Interface edits in an antibody Fv modelled against a bacterial DUF3253 domain-containing protein

Target, DUF3253 domain-containing protein: MPDSGKISSAIDELLAERNEGATICPSEVARALGGDTWRDLMQPVREVAAARAERGDLTVTRRGEGVDARNPGGPIRLGRPRPGP

Starting Fv, heavy (HC) and light (LC) chains, each numbered sequentially: VH: EVQLQESGPSLVKPSQTLSLTCSVTGDSISSNAWSWIRKFPGNKLEYMGYIQNQGNYYYHPSLKSRISITRDTSKNQYYLQLNSVTTEDTATYYCARRRFDYWGQGTSVTVSS VL: DIVLTQSPATLSVTPGDSVSLSCRASQSVGFMLHWYQQKSHESPRLLIKYASQLQSGIPSRFSGSGSGTDFTLSINSVETEDFGMYFCQQKLDRPHTFGGGTKLEIK

Here is the predicted structure of the unmutated complex.
Amino acid sequence: MPDSGKISSAIDELLAERNEGATICPSEVARALGGDTWRDLMQPVREVAAARAERGDLTVTRRGEGVDARNPGGPIRLGRPRPGP
Amino acid sequence: EVQLQESGPSLVKPSQTLSLTCSVTGDSISSNAWSWIRKFPGNKLEYMGYIQNQGNYYYHPSLKSRISITRDTSKNQYYLQLNSVTTEDTATYYCARRRFDYWGQGTSVTVSS
Amino acid sequence: DIVLTQSPATLSVTPGDSVSLSCRASQSVGFMLHWYQQKSHESPRLLIKYASQLQSGIPSRFSGSGSGTDFTLSINSVETEDFGMYFCQQKLDRPHTFGGGTKLEIK
Repeated sequence: MPDSGKISSAIDELLAERNEGATICPSEVARALGGDTWRDLMQPVREVAAARAERGDLTVTRRGEGVDARNPGGPIRLGRPRPGP
Repeated sequence: EVQLQESGPSLVKPSQTLSLTCSVTGDSISSNAWSWIRKFPGNKLEYMGYIQNQGNYYYHPSLKSRISITRDTSKNQYYLQLNSVTTEDTATYYCARRRFDYWGQGTSVTVSS
Repeated sequence: DIVLTQSPATLSVTPGDSVSLSCRASQSVGFMLHWYQQKSHESPRLLIKYASQLQSGIPSRFSGSGSGTDFTLSINSVETEDFGMYFCQQKLDRPHTFGGGTKLEIK
């Protein structure tokens, strides 16, 4: 099981490979770390995403609206925080 | 078709600043992140860092006091500046899109008196 | 830093041989491990991404396997154009690090 630091790094690197404004889903992160065992990583990925969103260094949205990554209610997207100056 | 091309001096004296340019065609530099990599004699590759939109960047910790990676979106170019070079900075320098799917041809830089 | 150790340092083979090149990581990188070929006087070329995904335009005699800390690049029936350097790279932890390379040479 990768630790939260590895999960956080994977989020950053997958986002960095995308064009500006693009988002990723938690399953992309889970698959990059765990391959076929990705389902075991889904809850850890959501927990890391939630903690980062609370600090303001990641956005978590559902249908374009900010949500807590831990809450049930359908697919979420992880994105870069809105740019500052 | 994305293309990258390095340009700059092939010889730099110790203690001076190495300045290289990467010219990008076929993609907008504002749409992606862009890296510098160098290959030392003996085939050792080192990832030096990247620049992304919004001024987001990363520098290898061993270089952080000497390196600057910047961009000029109007020219579709990005740049490497490495201060206070020594002979240990002698290498072939590559620019590359951060996904490493497109690389420049490389430019050989020798640091010598 | 995650250290990638490639072995062997040099492989001497005859065209037509099949070979396997090893890359071992000091910490797990999941599947975030990539392979590059660099022939003399050329820039590196991406061969395999995410441990096993063949990059477009790369011949099917190349394949990759492994995960976590142990990875293999395989070349089935080496051709004369395959001689050169092969590097692995991890892109999970910063700094992104490369292995020291394996030289594939004739004989």

All structures and binding effects here are computed, not measured.

The first step, HC S31N with HC R99G, is predicted to have a neutral influence on binding. HC 31 only grazes target N19 and E20 either way. Glycine gives up the arginine's packing and backbone hydrogen bond with target E17, apparently at little cost. Neither edit is kept.

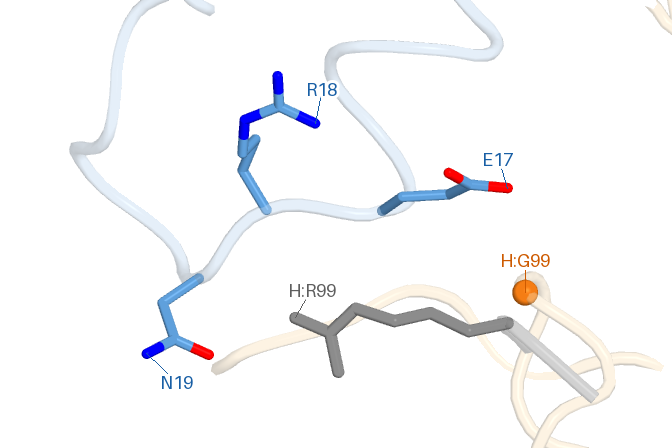
HC R99G near target E17, R18 and N19, with the old side chain gray, the new one orange and target residues blue. Only one of the repeated predictions is pictured each time, with dashes for its possible hydrogen bonds; some don't hold up in repeat predictions, and the text doesn't count them.

For HC S31R with LC F31L, the predicted binding verdict is improved, and this becomes the running best. HC R31 hardly reaches target E20. Leucine retains the backbone hydrogen bond to target A32 and packs against that residue instead of G34 and G35. A closer fit at the helix end may help, though the edits are not separated.

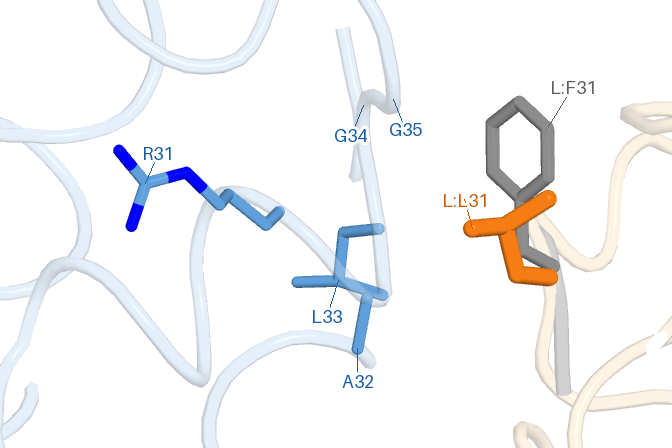
LC F31L beside target R31 through G35.

LC Y50I with LC L92K sharply destabilizes the modelled complex. No reliable pose emerges. The tyrosine had packed on target L14 and E17 and hydrogen-bonded to E17, which isoleucine's side chain cannot do. The leucine had rested on target K6 and L33, where a lysine might be repelled.

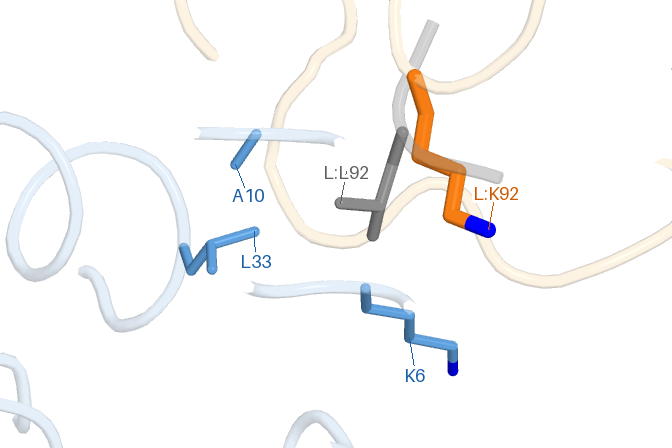
LC L92K near target K6, A10 and L33.

With LC Y50R and LC H96T, binding is expected to decrease relative to the running best. Arginine still packs on target L14 and forms a salt bridge with E17, but threonine loses the histidine's hydrogen bond and packing with E13. Either that loss or the missing tyrosine ring could be responsible.

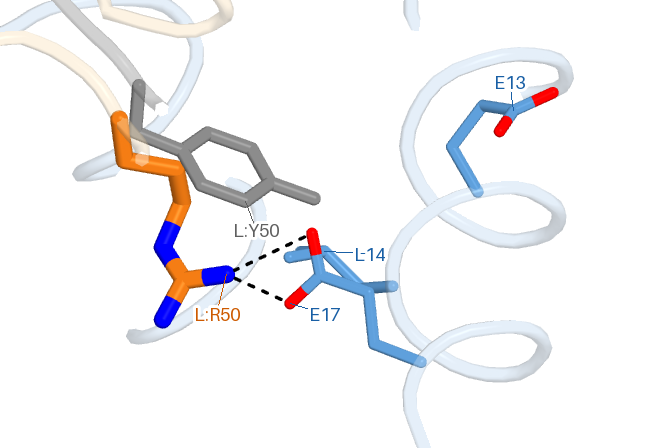
LC Y50R beside target E13, L14 and E17.

Given HC R99Y and LC L92E, the model expects greatly diminished binding. It finds no dependable pose, so new contacts cannot be read. The edits replace an arginine bonded to the backbone of target E17 and put a charge where leucine covered nonpolar target L33.

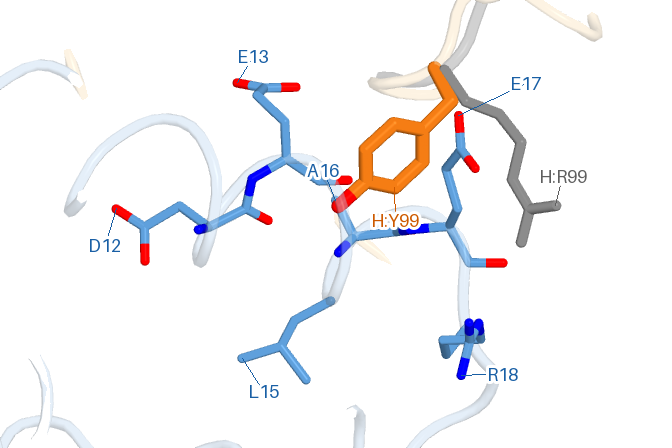
HC R99Y laid onto the earlier design's pose, near target E13, A16 and E17.

With HC Q52M and HC R98S applied, predicted binding is maintained, and the running best stands. Methionine packs on target R80, which glutamine only brushed. Serine drops the salt bridge to target E13 and packing on A16, while LC K91 gains a salt bridge to target E17. These changes may offset one another.

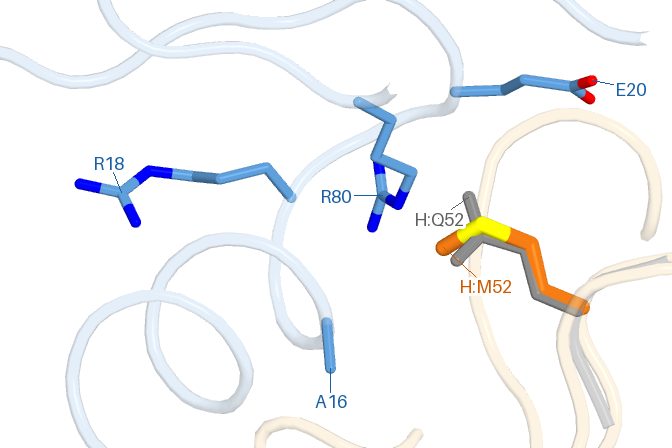
HC Q52M near target E20 and R80, with the old binder laid onto the new pose.

Pairing HC R98S with LC L92Y disfavors binding in the model. Serine again loses the bridge to target E13. Tyrosine packs on target P2, K6 and L33 but lacks the leucine's backbone hydrogen bond to S9, and LC Q27 releases target K6. Since HC R98S was tolerated in the previous step, the bulky ring is the likelier cause.

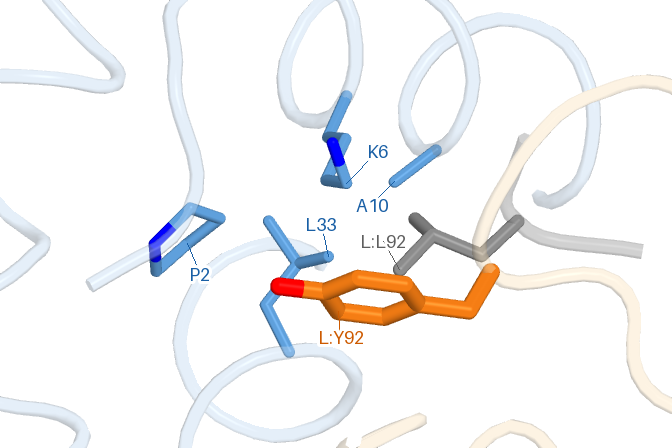
LC L92Y among target P2, K6, A10 and L33.

For HC R31N with HC Q52R, the computed verdict is improved binding, and both edits enter the running best. Two marginal positions now engage target E20, the asparagine through a backbone-to-backbone hydrogen bond and the arginine through a salt bridge. HC R52 also packs on target R80, where pairing with the nearby glutamate plausibly offsets the like charges.

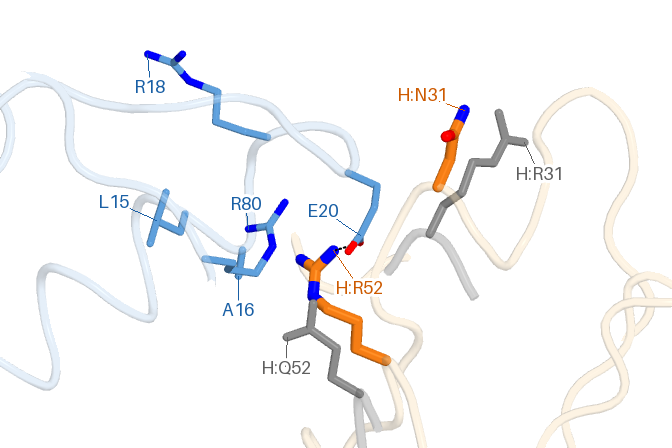
HC Q52R and HC R31N near target R18, E20 and R80.

HC N32G with LC Q27E leaves the predicted complex about as stable, and neither is kept. HC 32 stays at the fringe of target R18 and N19. Glutamate turns a hydrogen bond with target K6 into a salt bridge, perhaps balanced by losses elsewhere, including the HC N31 bond to target E20.

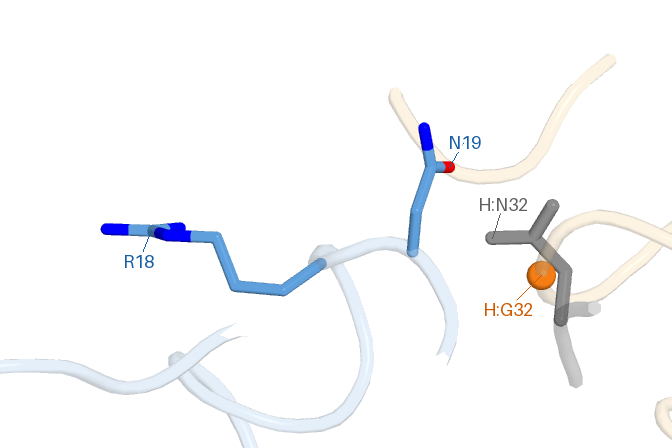
HC N32G beside target R18 and N19.

Once HC R52Q and LC L31F restore two starting residues, binding is expected to fall below the running best. Phenylalanine keeps the backbone bond to target A32 and adds packing on G34, while glutamine forfeits the E20 salt bridge and R80 packing. The contacts point toward the lost arginine.

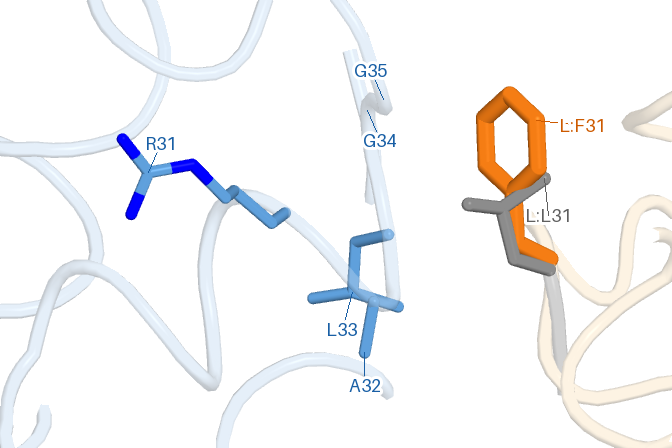
LC L31F beside target R31 through G35.

Given HC R52M and LC Y50K, the model expects much weaker binding. Methionine cannot bridge to target E20, and the HC N31 bond there also disappears. Lysine forms a salt bridge with target E17 but abandons the tyrosine's packing on L14, so charge pairing alone seems insufficient.

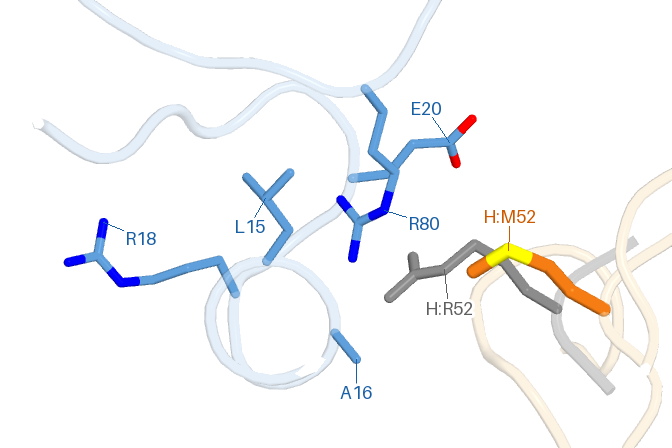
HC R52M near target R18, E20 and R80.

With HC R52Y and HC R99Y applied, binding is presumably reduced. HC Y52 packs on target E20 and bonds to its backbone, but supplies no salt bridge. HC Y99 preserves the contacts with target E17 while losing a hydrogen bond to N19. That it holds a pose here suggests LC L92E contributed to the earlier collapse.

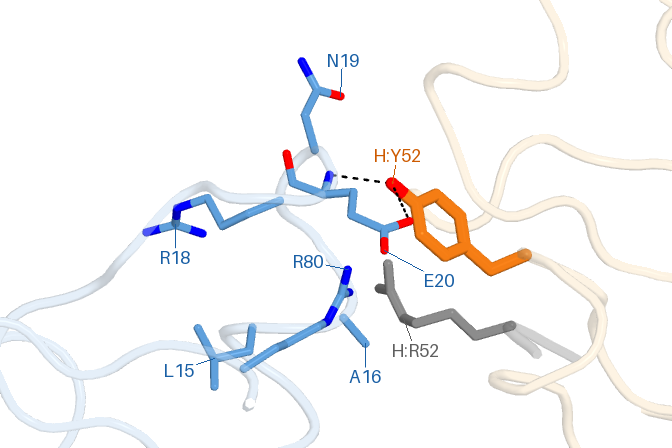
HC R52Y near target N19, E20 and R80.

HC R52H with LC L31Y is predicted to disfavor binding strongly. Histidine packs on target E20 and R80 and hydrogen-bonds to R80, without the salt bridge. Tyrosine keeps the backbone bond to target A32 but packs on L33, G34 and G35 instead of A32 and G35. These contacts do not explain so large a drop.

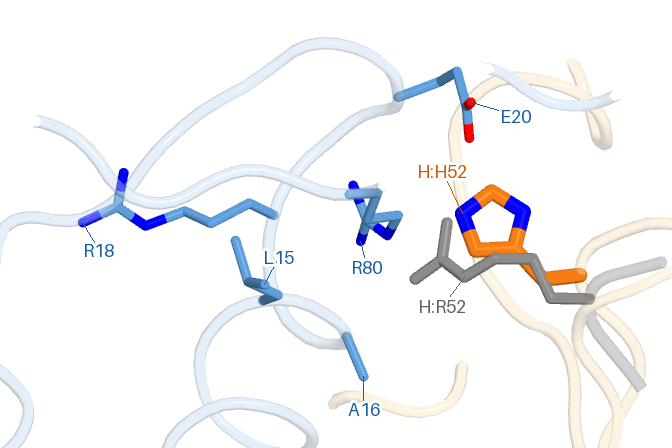
HC R52H near target R18, E20 and R80.

For HC S30Y with LC D93Y, the modelled verdict is steady, and the running best is unchanged. HC Y30 packs on target E20, which serine scarcely reached. LC Y93 trades a salt bridge with target K6 for packing, and LC S28 replaces LC Q27 in hydrogen-bonding that lysine. The bridge therefore appears replaceable.

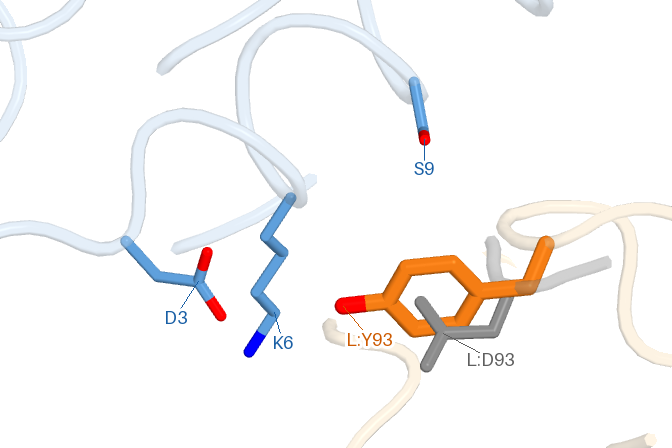
LC D93Y near target D3, K6 and S9.

HC R52S with LC D93G greatly destabilizes the computed complex. Neither small residue keeps a stable contact, so the salt bridges to target E20 and K6 vanish with no packing in their place. New contacts elsewhere, including LC R94 with target D12, evidently do not compensate.

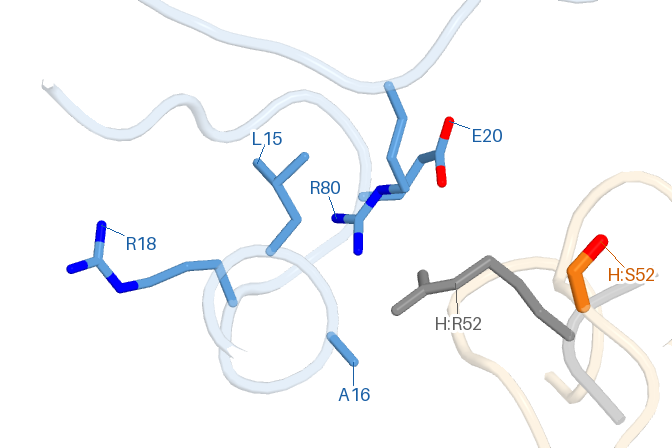
HC R52S near target R18, E20 and R80.

With LC G30E and LC L92D, binding is expected to fall far below the running best. Both acids form salt bridges with target K6, and the glutamate packs on P2, K6 and L33. However, the leucine's packing on target K6, S9, A10 and L33 is gone, as is the LC L31 backbone bond to target A32. Nonpolar coverage probably matters more here than extra charge pairs.

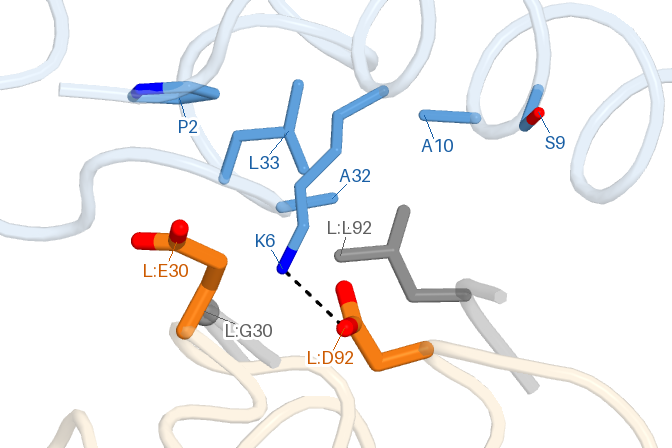
LC L92D and LC G30E near target K6, A10, A32 and L33.

Given LC D93L alone, the model expects improved binding, and the edit is kept. Leucine packs on target K6 in place of the salt bridge, LC S28 gains a backbone hydrogen bond to that lysine, and LC M32 adds packing on target L14. Covering lysine's hydrocarbon stem may be worth more than pairing with its charge. Tyrosine made similar contacts without a net gain, so shape or its partner edit may matter.

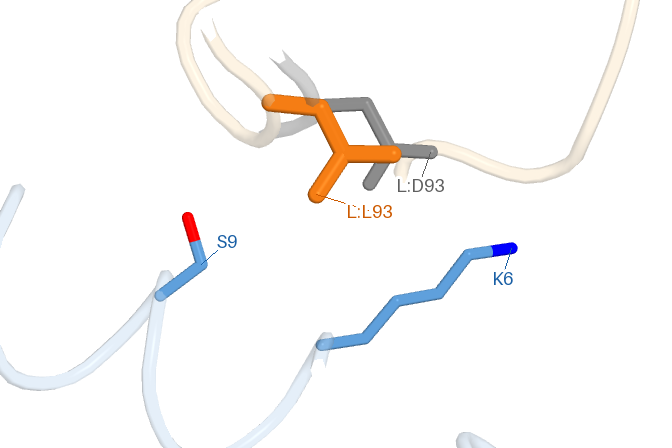
LC D93L beside target K6 and S9.

The best design overall carries HC S31N, HC Q52R, LC F31L and LC D93L, and is predicted to bind far better than the start, with a confidently modelled interface.

Final Fv: VH: EVQLQESGPSLVKPSQTLSLTCSVTGDSISNNAWSWIRKFPGNKLEYMGYIRNQGNYYYHPSLKSRISITRDTSKNQYYLQLNSVTTEDTATYYCARRRFDYWGQGTSVTVSS VL: DIVLTQSPATLSVTPGDSVSLSCRASQSVGLMLHWYQQKSHESPRLLIKYASQLQSGIPSRFSGSGSGTDFTLSINSVETEDFGMYFCQQKLLRPHTFGGGTKLEIK

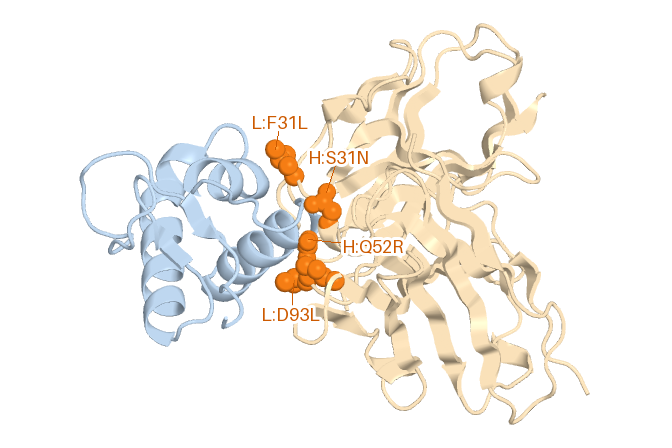
The final complex, with the target pale blue, the binder pale orange and side chains that differ from the start as orange spheres.

The predictions favor nonpolar coverage of the target's helical face around K6, A10, L14, A32 and L33, supplied by LC L31, M32, L92 and L93. The target's acidic residues call for cations and hydrogen-bond donors: HC R98, LC R94 and LC H96 at E13; LC Y50, LC K91 and HC R99 at E17; and HC R52 at E20, supported by the HC N31 backbone. HC R98 and R99 can each be lost in some combinations without a net predicted cost.

The predictions argue against charged or aromatic residues at LC 92, and against replacing LC Y50 or HC R52, since every such variant fares worse. Extra acids near target K6 bring no net gain. These cautions rest on paired edits, and only the benefit of leucine at LC 93 is isolated.